# Shaping a minibinder for an ArsR family regulator

The target is a bacterial ArsR family transcriptional regulator.

Target sequence: MNTRNMILICKALSDTKRLEIVQILSDGEKCGCKILDKFNITQPTLSHHMKILVDCGLVNDRKEGKWHHYSLNKKVIREASSFIEALGK

Starting binder sequence: SDELRRYFEEARRRGSAAEAALEVAQEALRRGSRESVERFERVAEDYVRRNPVDDDDVAAVRVLIALAAAVFERRRRAQ

All structures and binding effects described here are computed, and only experiments could confirm them.

## Contacts from helices 2 and 4

The first variant changes Gln26 to Lys in binder helix 2, where the glutamine rests against the target's Leu87. The mutation is predicted to be beneficial and enters the working design. Lysine meets the same leucine, so the contacts alone do not explain the gain.

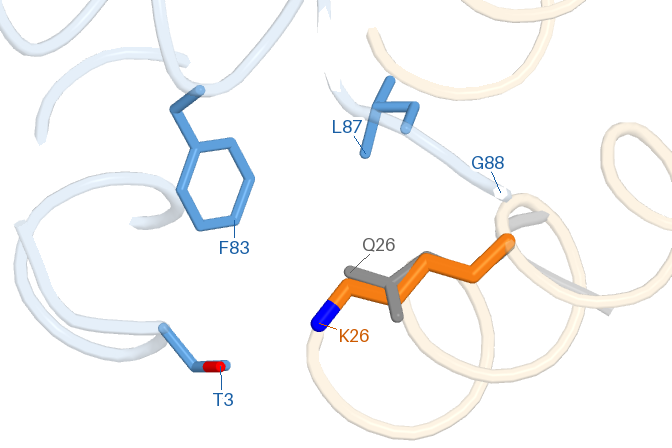
Gln26 to Lys, with the old side chain in gray, the new one in orange, and target residues Thr3, Phe83, Leu87 and Gly88 in blue. Here and below, any dashes link polar atoms that lie close in one sampled model; the discussion ignores those that don't recur across predictions.

On binder helix 4, Val63 to Ile enlarges a side chain lying against the target's Cys10 and Ser14. This variant scores below the working design, so valine stays. Isoleucine reaches the same partners, suggesting that its extra carbon adds bulk without improving the fit.

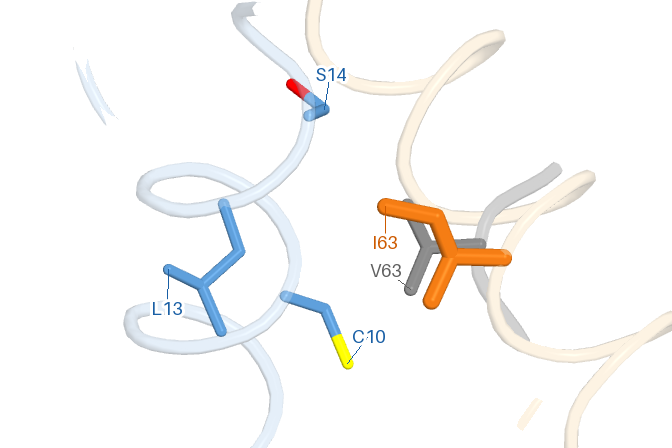
Val63 to Ile, beside target residues Cys10, Leu13 and Ser14.

Arg75 to Gln replaces a binder residue that hydrogen bonds to the target backbone at Glu85 and Leu87 and leans on Lys89, despite their like charges. The change is predicted to be very damaging. Glutamine keeps only the bond to Leu87, and a new salt bridge from binder Arg74 to target Glu85 does not compensate. Arginine's reach and multiple hydrogen bond donors probably outweigh the nearby repulsion.

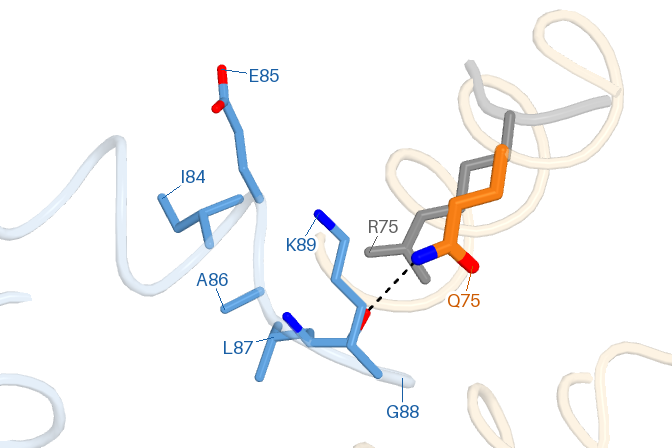
Arg75 to Gln, with the target stretch from Ile84 to Lys89.

Ala60 to Ile puts a branched side chain where the binder's alanine meets target Lys11. It is predicted to diminish binding sharply. No reliable bound arrangement emerges, perhaps because the helices sit too close here to admit isoleucine.

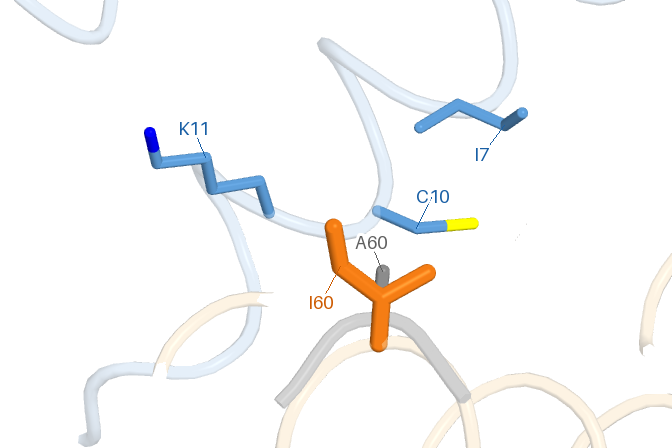
Ala60 to Ile, near target residues Ile7, Cys10 and Lys11.

Back on helix 2, Lys26 to Tyr swaps the lysine touching target Leu87 for an aromatic residue. The variant scores far below the working design. Its placement on the target is uncertain, but a broad, rigid ring may be hard to accommodate here.

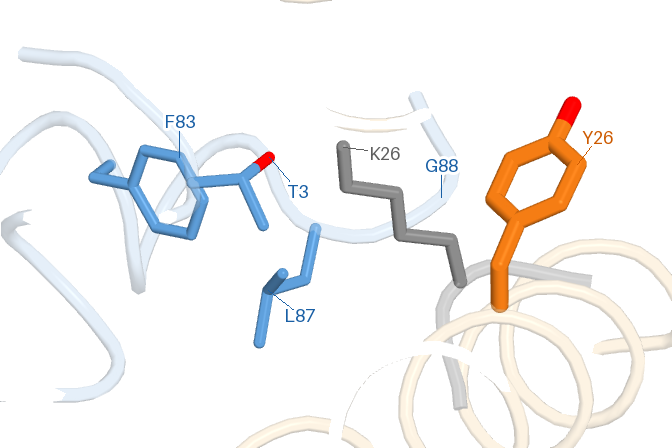
Lys26 to Tyr, laid onto the earlier design's pose, with target residues Thr3, Phe83, Leu87 and Gly88.

## Helix 1 and the contacts at target Leu87 and Lys11

Tyr7 to Met alters a residue in binder helix 1 that has no consistent contact with the target. The mutation is predicted to be advantageous and joins Lys26 in the working design. Methionine makes no lasting contact either, so any benefit is presumably indirect, perhaps through the packing of the binder's own helices.

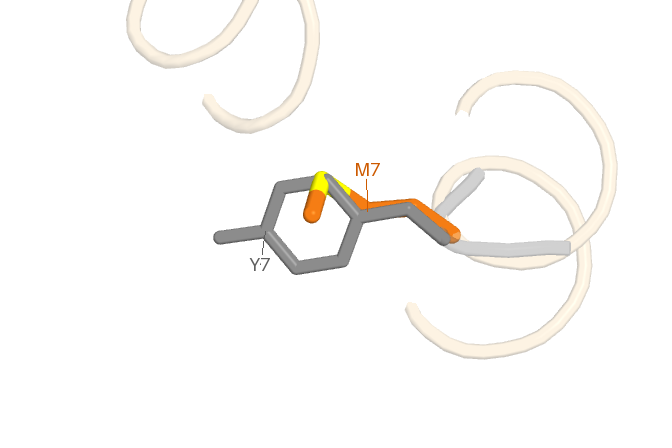
Tyr7 to Met, with no target residue near enough to be drawn.

Lys26 to Val shortens the binder side chain beside target Leu87. The prediction is strongly deleterious. Valine only grazes the target's Leu87 and Gly88, and its branch next to the backbone is a poor match for helices, which may add to the cost.

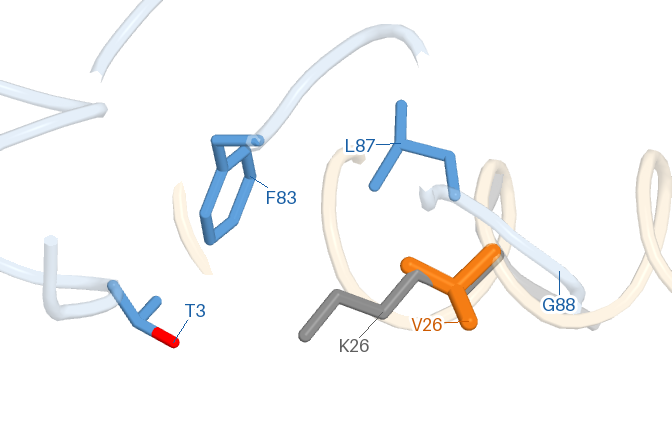
Lys26 to Val, with target residues Thr3, Phe83, Leu87 and Gly88.

Asp57 to Glu lengthens the binder acid that forms a salt bridge with target Lys11. This is predicted to be neutral, and the working design keeps aspartate. Glutamate preserves the bridge and also lies against the lysine, suggesting that charge matters more than length.

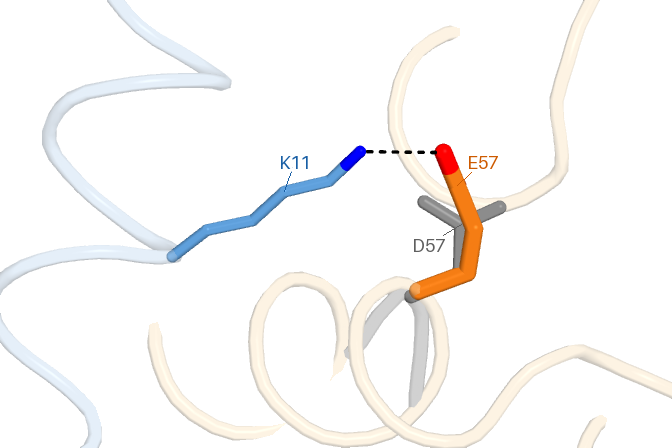
Asp57 to Glu, next to target Lys11.

Leu67 to Val trims a helix 4 residue nestled against the target's Ile84 and Leu87. The mutation is predicted to be tolerated, with no clear gain, so leucine remains. Valine scarcely reaches either partner, which implies that close packing here contributes little.

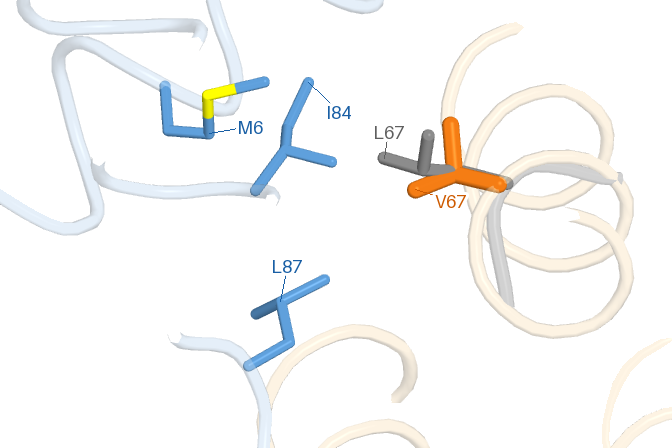
Leu67 to Val, with target residues Met6, Ile84 and Leu87.

## Leucines along the binding face

Leu29 to Trp places a large ring system on binder helix 2, where leucine contacts target Leu87. It is predicted to be very harmful. The variant has no dependable docked position, possibly because tryptophan cannot fit the space that leucine fills.

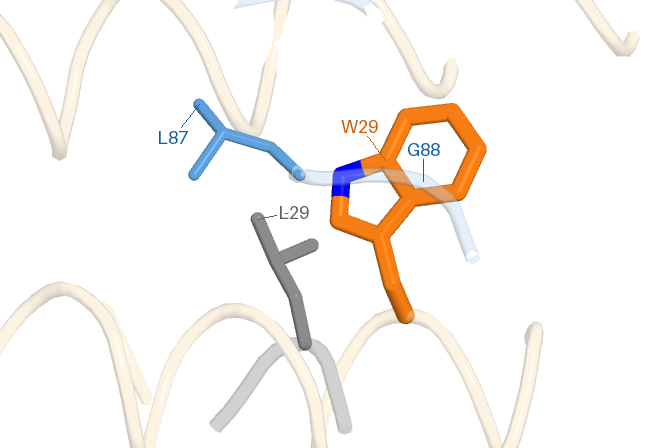
Leu29 to Trp, beside target Leu87 and Gly88.

Leu29 to Met offers that same target leucine a flexible partner of similar size. This variant scores far below the working design. Methionine still touches Leu87, but binder Lys26 loses its contact there. Leucine's particular shape may hold this patch together in a way that hydrophobicity alone cannot.

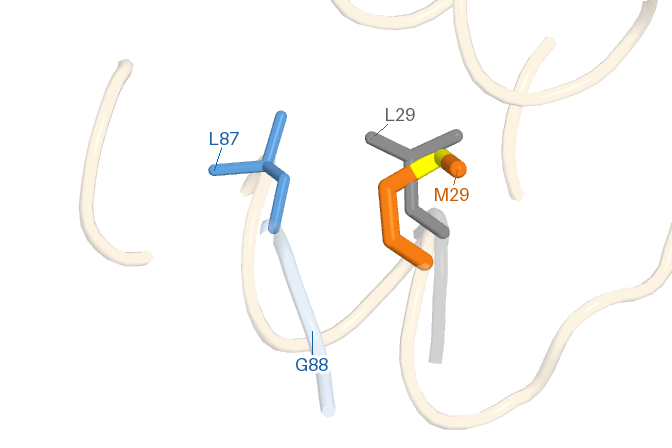
Leu29 to Met, beside target Leu87 and Gly88.

Leu22 to Gln introduces an amide where the binder's leucine sits among target Thr3, Ile7 and Phe83. The mutation is predicted to diminish binding greatly. No convincing complex results, and a likely reason is that this largely nonpolar patch cannot replace the hydrogen bonds glutamine makes with water.

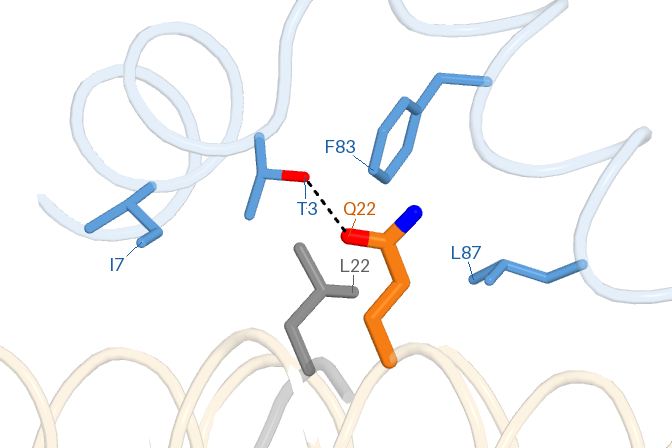
Leu22 to Gln, among target residues Thr3, Ile7, Phe83 and Leu87.

On helix 4, Leu64 to Trp expands a binder residue that presses on target Cys10. The change is predicted to be highly damaging. Tryptophan keeps that contact and adds one with target Met6, so lost contacts are not the explanation. Its bulk may strain the surrounding packing.

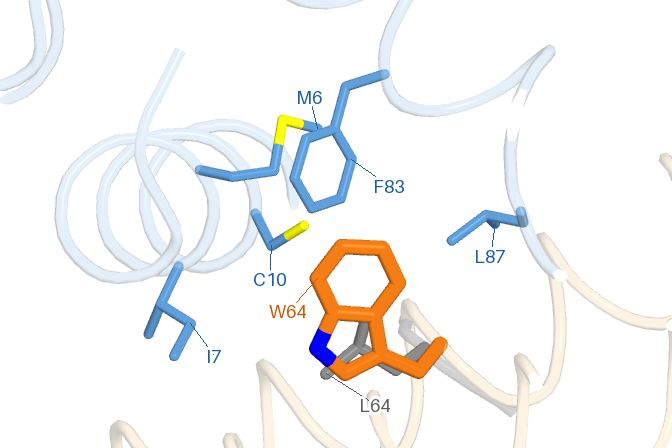
Leu64 to Trp, with target residues Met6, Ile7, Cys10, Phe83 and Leu87.

## Around the target's C-terminal tail

Arg75 to Asp reverses the charge of the binder residue that bonds to the target backbone at Glu85 and Leu87, close to Lys89. It is predicted to be severely deleterious, and the binder can no longer be placed with confidence. An acid might seem a natural neighbor for lysine, but aspartate is short and cannot donate hydrogen bonds to backbone carbonyls, which probably matters more.

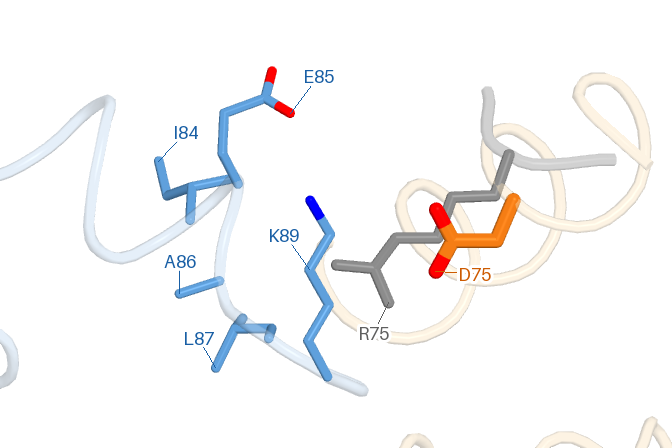
Arg75 to Asp, near target residues Ile84, Glu85, Ala86, Leu87 and Lys89.

Lys26 to Ala reduces the binder side chain on target Leu87 to a methyl group. The swap is predicted to be harmless but no improvement, so lysine stays. Alanine still reaches Leu87, and the positive charge appears dispensable. Lysine and alanine both favor helices more than glutamine, tyrosine or valine do, which could underlie the pattern here.

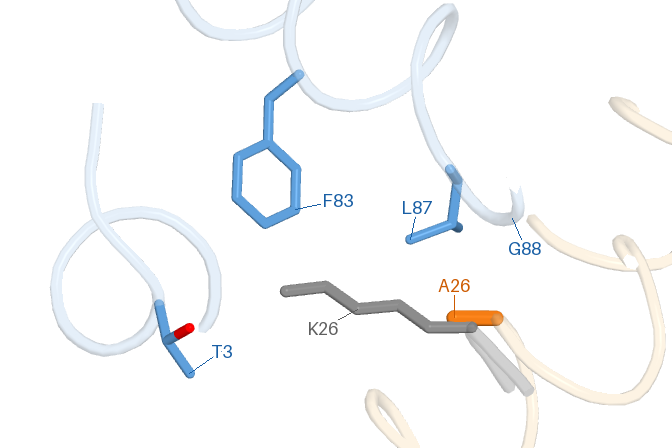
Lys26 to Ala, with target residues Thr3, Phe83, Leu87 and Gly88.

## Along the target's N-terminal helix

Ala59 to Leu enlarges a residue on binder helix 4 that only brushes target Ser14. The variant scores far below the working design. Its bound position is unresolved, though crowding is a plausible cause: a light contact need not mean there is spare room.

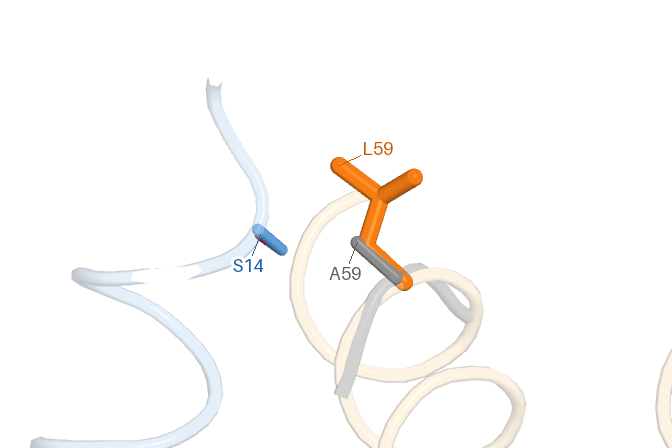
Ala59 to Leu, next to target Ser14.

Glu19 to Met removes a charge from binder helix 2, where glutamate lies against target Ile7. This is predicted to be harmful. Although more hydrophobic, methionine makes only a glancing contact with Ile7, and that looser packing may account for the decline.

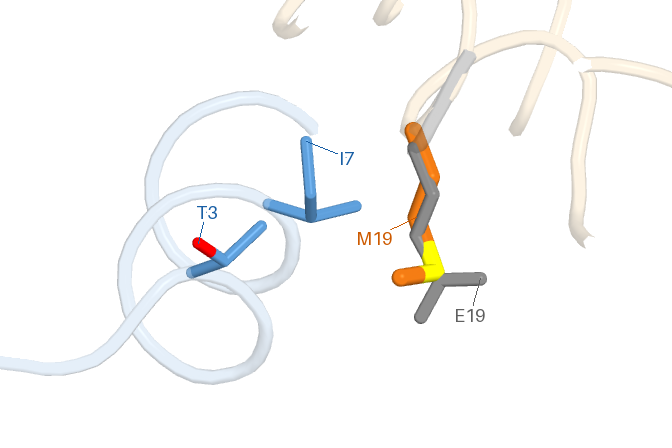
Glu19 to Met, with target Thr3 and Ile7.

Ala59 to Gly removes the binder methyl group that skims target Ser14. The mutation is predicted to boost binding and is carried forward. Glycine also hardly touches Ser14, but neighboring binder Ala60 gains a contact with target Cys10. Losing the methyl may let the helices settle closer, outweighing glycine's usual cost to helix stability.

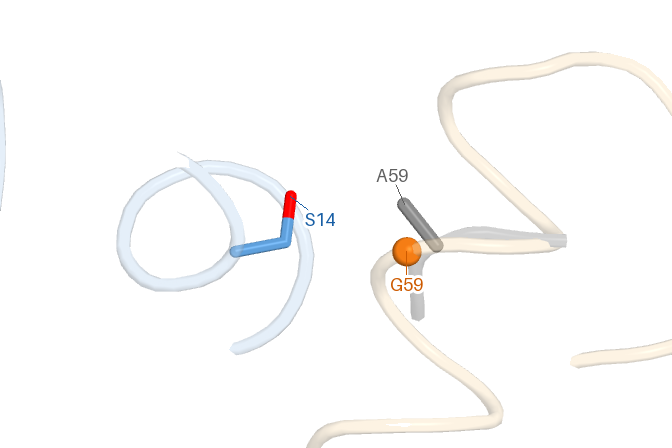
Ala59 to Gly, next to target Ser14.

## The whole interface

The best design combines Gln26 to Lys, Tyr7 to Met and Ala59 to Gly. It scores far above the starting binder, and its interface is predicted with confidence.

Final binder sequence: SDELRRMFEEARRRGSAAEAALEVAKEALRRGSRESVERFERVAEDYVRRNPVDDDDVGAVRVLIALAAAVFERRRRAQ

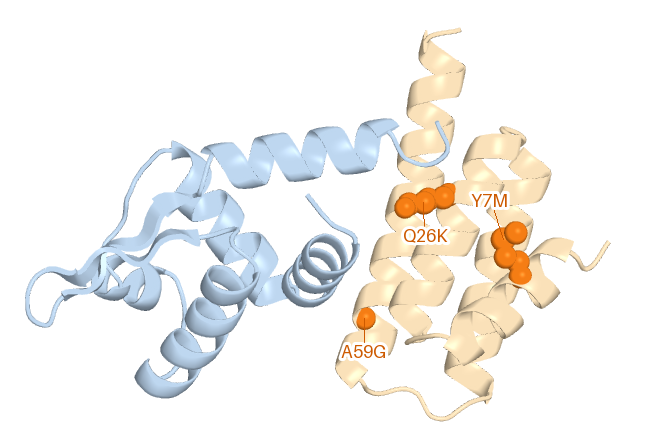
The final complex, with the target in pale blue, the binder in pale orange, and side chains that differ from the start as orange spheres.

Against this target, the predictions favor a closely fitted, mostly nonpolar face on binder helices 2 and 4. They prefer leucine at binder position 22 against target Thr3 and Phe83, at 29 against Leu87, and at 64 against Cys10. Along the target helix bearing Cys10, Lys11 and Ser14, they favor compact binder residues: Gly59, Ala60 and Val63.

Among the binder's charged residues, the predictions support Arg75 for bonding to the backbone of the target's tail, either acid at 57 for target Lys11, and Glu19 beside target Ile7. Binder position 26 does best with lysine or alanine, 67 accepts leucine or valine, and methionine is preferred to tyrosine at 7, away from the interface.

The changes to avoid, by these predictions, are extra bulk at binder positions 59, 60, 63 and 64, a polar residue at 22, tyrosine or valine at 26, tryptophan or even methionine at 29, and a shorter or acidic replacement for Arg75.